# Design review: a minibinder against a SnoaL-like protein

The target is a SnoaL-like domain-containing protein from Micromonosporaceae, and the binder is a helical chain of 78 residues. Every structure and binding effect described here is computed, not measured.

Target sequence: MELETDQRQTMSSPSDLPELFRKAVDDGWVSDQRGAWLMRHFRATYFGSPEAFRDVTGYEAAVNGRGIPDLDLASRGTARAAALARRGATFARAALHRLNADYPDHPPASAYVSISEVDMDDEVVYVGDVTFVTTHHGEPPYLEDVEGLTANAVLVIDSAECVDPS

Starting design: MRSKEEVAKYILKLIAKVAKNEEDFKEYVKALLGDNNKEAVKLYYKIRIVAYEEGDDEFAYGTSFNSAKELLKELAKQ

A model of the two together, with the target as the first chain:
């Protein structure tokens, strides 16, 4: 899987920031007493229990993780993969910029944009996922092991890259 | 905004639309609750397609795989 070199492009098209992702950026971030940094919009619709996770990193990844909206995409193959990467990167940069702006003292944070294949009976379809974690002292680094899928490509965007407005 | 009970029941409705018969439905529920995440994700993507076709973007993109799985686990205890 090849990703376009311009995966960090500025947010300039409504199609690159689907409404769900725009709402998530607009609602901003919250931290909790466990030290988890959570997108407020995703926390509100996460129904799992934090006690199900061995560490805070895993909890963050589960709460903040979403499939990239893709059912309005007409493209296939590498063009589809590029569109998914562009959507994920646009969202990741916007969300991390918001985190930097609202909480200058936050722990280092990273977004993981992954492109994977799903075997849909009579065809293989590219799908994308995005999640966010922050650094937690004494915890192992996040392993991009998206539930049920082995990623074909992973783009990592660090919060340090997202200080300036895009 | 739908409650988690409403979302859980909607998930079962979506599975029923993807399933060919009652046996297939039971296998889909079992797959979502099981340890084979590859099959569970495939099924979850299928029900997202149905929700999108029905115009339910809130479910199609707003409910995470992990939340859907936890909702079904909770419903199965009843």
């Amino acid at each position: 899987m090849e990703l376009e070199t311009d995966q960090r492009q500025t947010m300039s098209s409504p199609s690159d920031l689907p409404e769900l992702f725009r709402k998530a950026v607009d609602d901003g971030w919250v931290s909790d007493q466990r030290g988890a940094w959570l997108m407020r919009h995703f926390r509100a619709t996460y129904f799992g229990s934090p006690e199900a996770f061995r560490d805070v990193t895993g909890y963050e990844a589960a709460v903040n993780g979403r499939g990239i909206p893709d059912l309005d995409l007409a493209s296939r193959g590498t063009a589809r993969a590029a569109a998914l990467a562009r959507r994920g990167a646009t969202f990741a940069r916007a969300a991390l910029h918001r985190l930097n702006a609202d909480y200058p003292d936050h722990p280092p944070a990273s977004a993981y944009v992954s492109i994977s294949e799903v075997d849909m009976d009579d065809e293989v379809v590219y799908v994308g996922d995005v999640t966010f974690v922050t650094t937690h002292h004494g915890e192992p680094p996040y392993l991009e092991d998206v539930e049920g899928l082995t990623a074909n490509a992973v783009l990592v965007i660090d919060s340090a890259e997202c200080v300036d407005p895009s | 905004m739908r409650s988690k009970e409403e979302v859980a029941k909607y998930i079962l409705k979506l599975i029923a639309k993807v399933a060919k018969n009652e046996e297939d439905f039971k296998e889909y529920v079992k797959a979502l609750l099981g340890d084979n995440n590859k099959e569970a994700v495939k099924l979850y993507y299928k029900i997202r397609i149905v929700a999108y076709e029905e115009g339910d973007d809130e479910f199609a993109y707003g409910t995470s795989f992990n939340s859907a799985k936890e909702l079904l686990k909770e419903l199965a205890k009843q």

Binder helices 3 and 4 lie against target P69, D70 and L71, with helix 3 also reaching M120, D121 and L149. Binder helices 1 and 5 meet the target loop carrying F47. Edits always refer to the binder, and each mutant is made from and compared with the best design so far, called the incumbent.

## The F47 loop and binder helix 3

S67→L replaces a helix 5 serine that hydrogen-bonds to the backbone of target F47. The mutant is predicted to bind less tightly than the incumbent. It yields no reliable pose, but leucine cannot make that side-chain hydrogen bond, which may explain the loss.

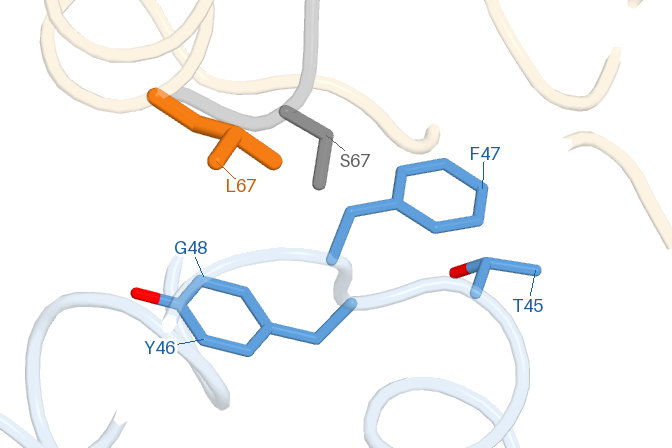
S67→L beside target Y46, F47 and G48, with the old side chain gray, the new one orange and target residues blue. Here and below, any dashes link polar atoms that lie close in one sampled model; the text follows the consensus of the predictions, so the two can differ.

N37→S shortens a helix 3 residue that only grazes target G148. Modelled binding is about as strong as before, and the incumbent stays. The serine rests on G148 and binder Y45 gains contact with target L71, apparently to little effect.

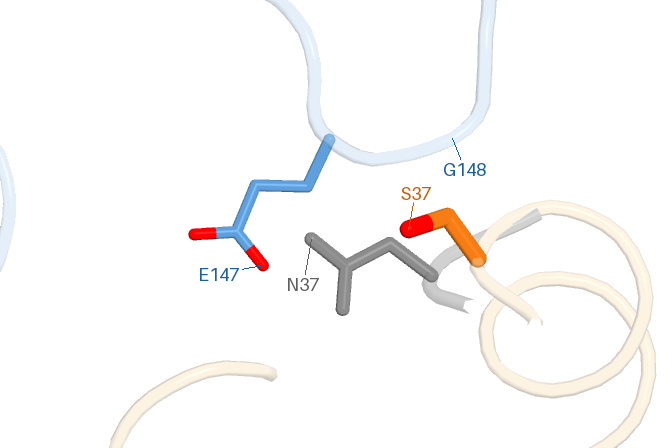
N37→S near target E147 and G148.

Y45→W, K46→T and S64→Q come together. Binder Y45 hydrogen-bonds to target D70 and R80 and lies against D70, M120 and V127, while binder K46 touches target M120 and binder S64 touches target R66. This mutant is expected to bind worse. Its placement is uncertain. Losing the tyrosine hydroxyl could matter, but no edit can be singled out.

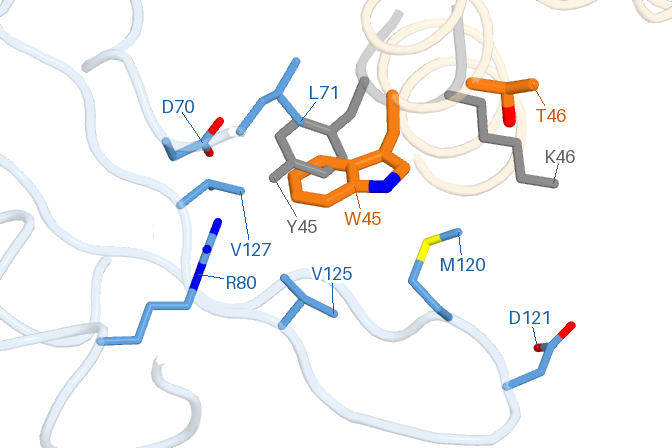
Y45→W and K46→T among target D70, R80, M120, D121 and V127.

M1→L, K4→T and E70→L change residues that respectively brush target A44, lie on F47 and touch G48. Together they are predicted to weaken binding greatly. No dependable pose emerges, so the cause is unresolved.

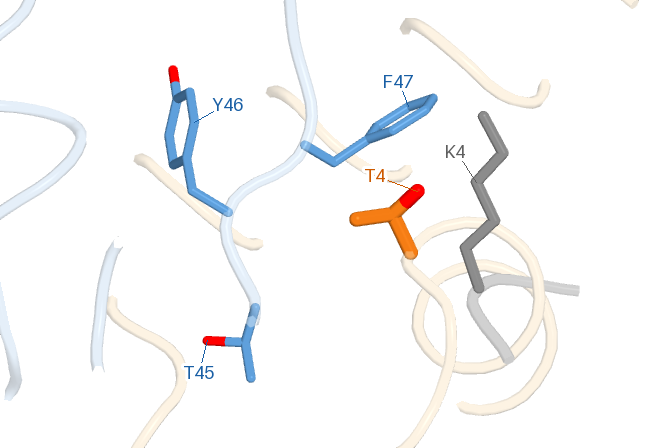
K4→T beside target T45, Y46 and F47.

L71→Y alters a helix 5 leucine that rests on target F47. Introducing it lowers the computed affinity. The model cannot place this mutant with confidence, though the larger ring may crowd F47.

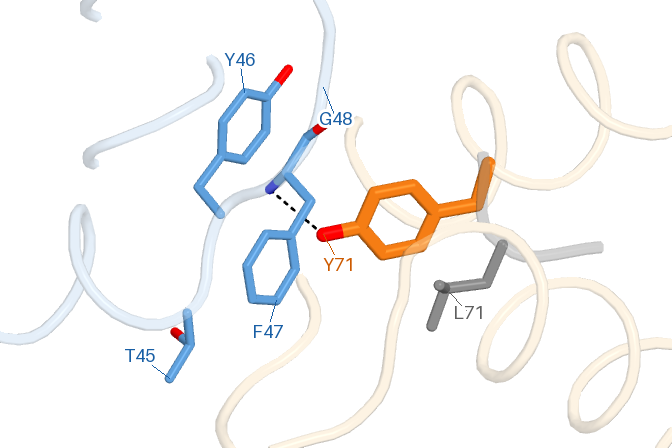
L71→Y near target Y46, F47 and G48.

## From binder helix 4 to helix 5

T63→I changes a loop threonine with no consistent target contact. With it in place, the binder is predicted to outperform the incumbent by a wide margin, and the edit is kept. The isoleucine packs against target T45, and binder Y45 picks up target L71. Isoleucine retains threonine's branching next to the backbone while trading the hydroxyl for hydrocarbon, so it may add nonpolar contact without disturbing the loop.

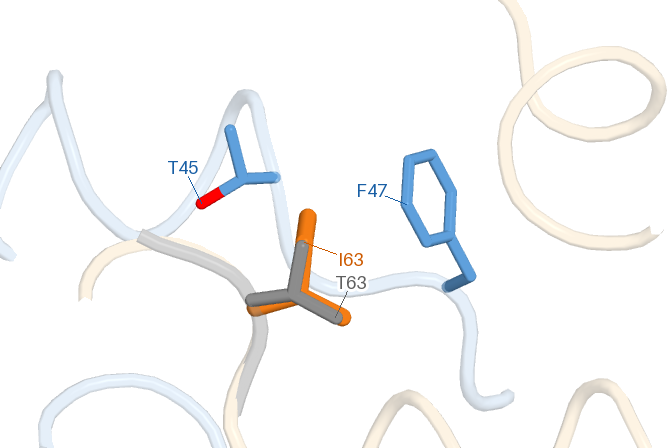
T63→I beside target T45 and F47.

D57→K reverses the charge of a helix 4 residue that makes no lasting contact with the target. The mutant is flagged as looser in the prediction. The lysine also stays clear of the target, and binder Y45 loses its contact with target L71. These contacts offer no clear explanation.

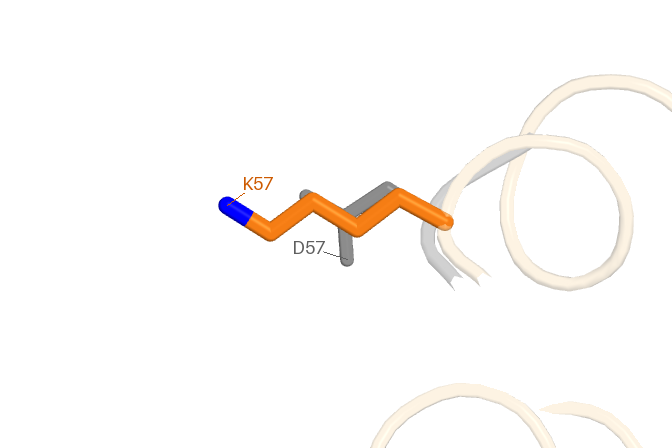
D57→K, with no target residue near enough to draw.

The next mutant combines D57→K with N66→D and E70→N. In helix 5, binder N66 only skims target Y46 and A62, and binder E70 touches target G48. Modelled binding is stronger than the incumbent's, and all three edits carry forward.

Binder D66 hydrogen-bonds to and packs against target Y46. Binder N70 hydrogen-bonds to the target F47 backbone and lies on F47 and G48. Binder I63 and S67 also gain packing on F47, while V7 loses it, and binder Y45 gives up target D70 and gains V118. Since K57 still touches nothing and was unfavorable alone, the helix 5 pair is the likelier source of the gain, though their shares cannot be separated.

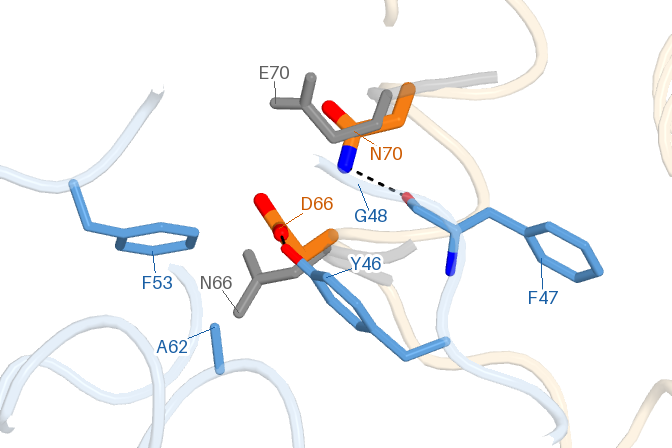
E70→N and N66→D near target Y46, F47, G48 and A62.

## Around target D70 and L71

R48→K, I49→A and S64→T are made together. In the incumbent, binder R48 forms a salt bridge with target D70, binder I49 rests on target L71, and binder S64 touches target R66. The mutant is expected to bind far worse. Binder K48 and A49 merely graze target L71, while T64 keeps the R66 contact. Binder D66 also stops packing on target Y46, and binder G62 loses a backbone hydrogen bond to target T45. Losing both the salt bridge and the nonpolar cover on target L71 is a plausible cause.

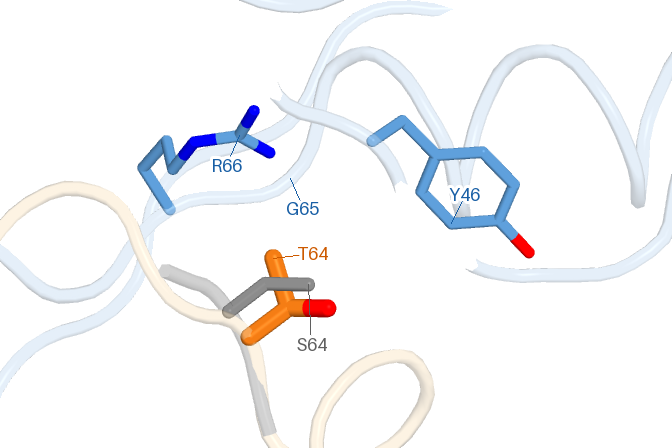
S64→T beside target Y46, G65 and R66.

Y61→D removes a helix 4 ring that lies against target L20, P69 and L71 and hydrogen-bonds to the L71 backbone. The edit is predicted to weaken binding. Aspartate retains only the P69 contact, binder I49 loses target L71, and the bond from binder G62 to target T45 disappears. A short, charged side chain seems a poor fit for this nonpolar patch.

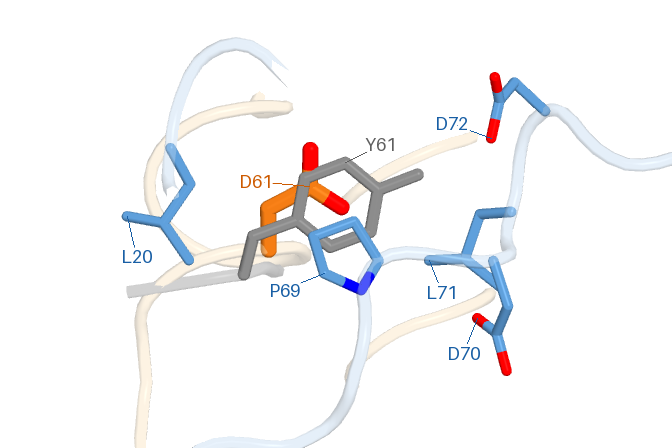
Y61→D among target L20, P69, D70 and L71.

Y61→Q puts a neutral amide in place of the same ring. It sharply lowers the computed affinity. Glutamine likewise touches only target P69, and binder I49 again loses target L71. Charge therefore cannot be the whole problem, and both mutants probably miss the tyrosine's broad surface and backbone bond. The contacts do not explain why glutamine fares worse.

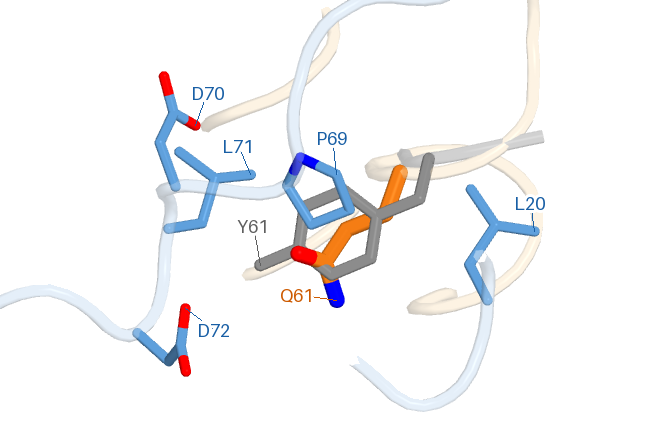
Y61→Q among target L20, P69, D70 and L71.

Y45→R replaces a tyrosine that now lies on target V118, M120 and V127 without bonding to D70. With arginine in place, the binder is predicted to outperform the incumbent and succeeds it. Binder R45 forms a salt bridge with target D70, which binder R48 relinquishes, and still packs on M120. Binder V7 regains target F47, and binder V41 adds V118. A long, flexible side chain that reaches the acid while covering M120 seems to suit this site, despite the like charge of target R80 nearby.

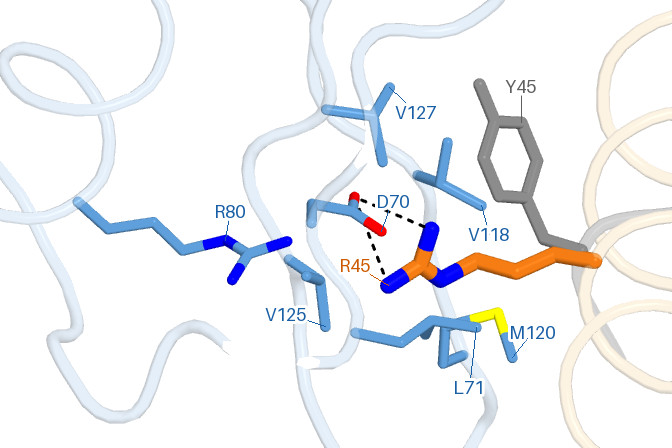
Y45→R among target D70, R80, V118, M120 and V127.

## Target A44 to G48 and the other contact patches

M1→F, D66→M and N70→S come as a set. Binder M1 rests on target A44, while binder D66 and N70 hydrogen-bond to and pack against target Y46 and F47 respectively. The prediction flags this mutant as much looser.

Binder F1 only brushes target F47. Binder M66 touches target Y46, F53 and A62 without a hydrogen bond, and binder S70 keeps the backbone bond but loses its packing. The pose shifts, bringing binder R45 to target S116 and D129 and breaking the packing of binder V7, V41 and K42 on target F47, V118 and M120. The new contacts apparently do not compensate, though no single edit can be blamed.

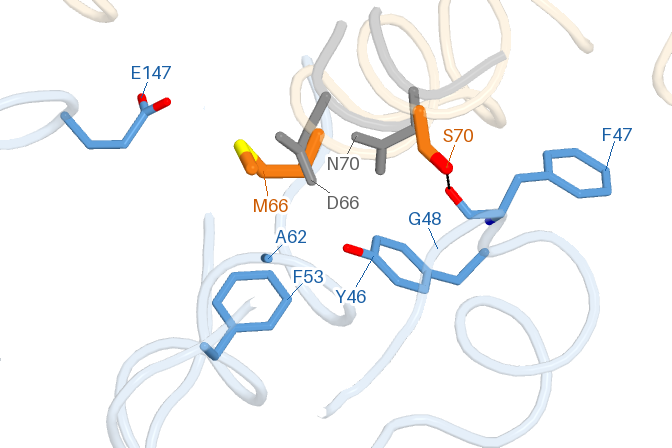
D66→M and N70→S near target Y46, F47, G48, F53 and A62.

Y61→H, S67→Y and L71→Y alter the binder's ring on target L20, P69 and L71 and two of its contacts with target F47. Modelled binding is far weaker than the incumbent's. No trustworthy pose results, but the outcome agrees with the earlier single edits at all three positions.

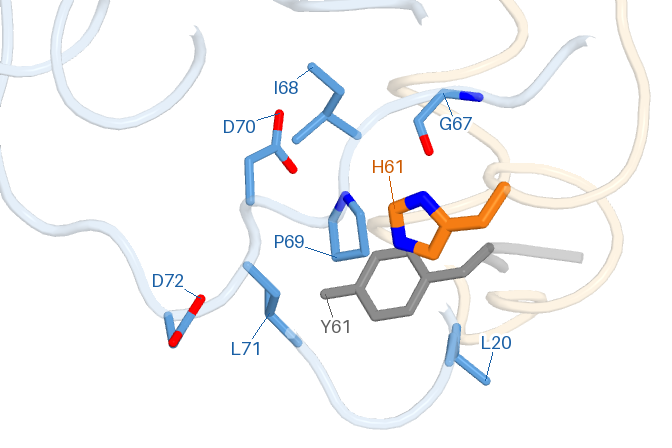
Y61→H among target L20, P69, D70 and L71.

I63→L swaps in an isomer of the loop isoleucine, which by now touches target T45 and F47 only lightly. The mutant is expected to bind much worse. Leucine packs on F47, but the pose moves, and binder V7, V41 and K42 again lose their packing on target F47, V118 and M120. Hydrophobicity alone is not enough here. Isoleucine's branch next to the backbone may help set the loop's shape.

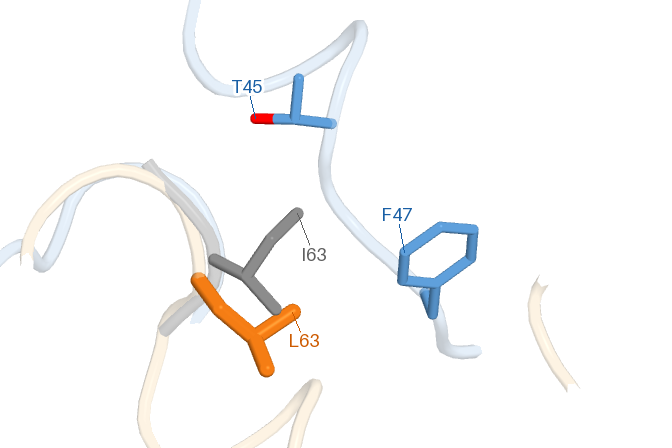
I63→L beside target T45 and F47.

K4→R, V41→S and L71→Q change two binder residues that lie on target F47, along with the valine that covers target V118 and L149. The combination is predicted to weaken binding severely. Binder R4 and Q71 still touch F47, and R4 adds a hydrogen bond to its backbone, but binder S41 has no steady contact. Binder D66 loses its packing on target Y46, S67 shifts its packing from F47 to Y46, and N70 loses its backbone bond. Both the uncovered nonpolar patch and the disturbed helix 5 contacts may contribute.

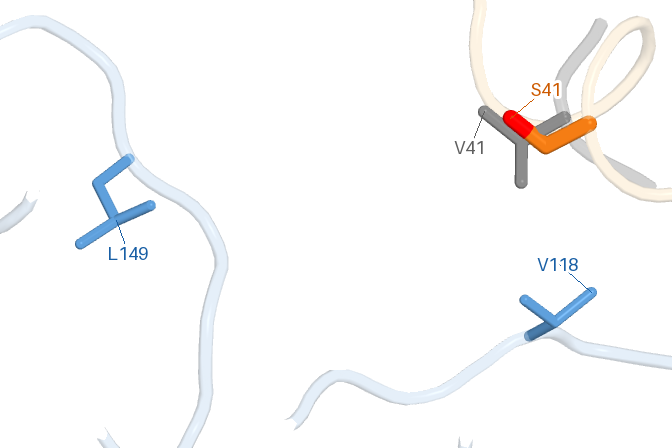
V41→S beside target V118 and L149.

## What the target wants from a binder

The best design carries Y45→R, D57→K, T63→I, N66→D and E70→N. It is predicted to bind far better than the start, with a confidently modelled interface.

Final design: MRSKEEVAKYILKLIAKVAKNEEDFKEYVKALLGDNNKEAVKLYRKIRIVAYEEGDKEFAYGISFDSAKNLLKELAKQ

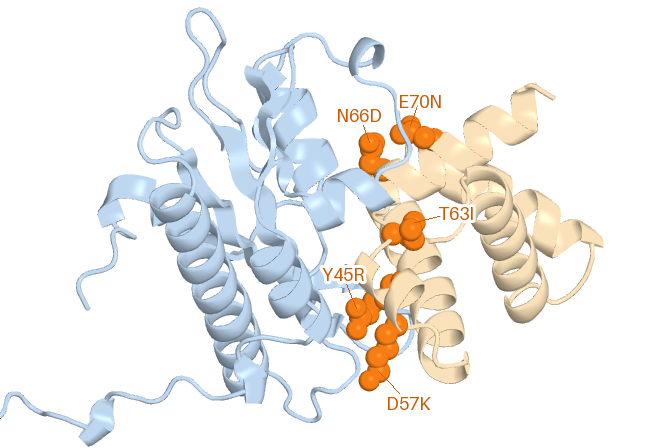
The final complex, with the target pale blue, the binder pale orange and side chains that differ from the start as orange spheres.

Single edits give the clearest guidance. The predictions favor tyrosine at binder position 61, spanning target L20, P69 and L71, and isoleucine at 63, where both threonine and leucine do worse. They favor arginine at 45, paired with target D70. Against target F47, they prefer serine to leucine at binder position 67 and leucine to tyrosine at 71.

Combined edits give more tentative support to compact polar residues, binder D66 and N70, bonding to target Y46 and the F47 backbone. They also suggest keeping binder V41 on target V118 and L149, and binder I49 on target L71. Binder K57 has no demonstrated benefit of its own.

The predictions argue against smaller polar replacements for binder Y61, added bulk at binder positions 67 and 71, and assuming that similar hydrophobic residues are interchangeable in the loop.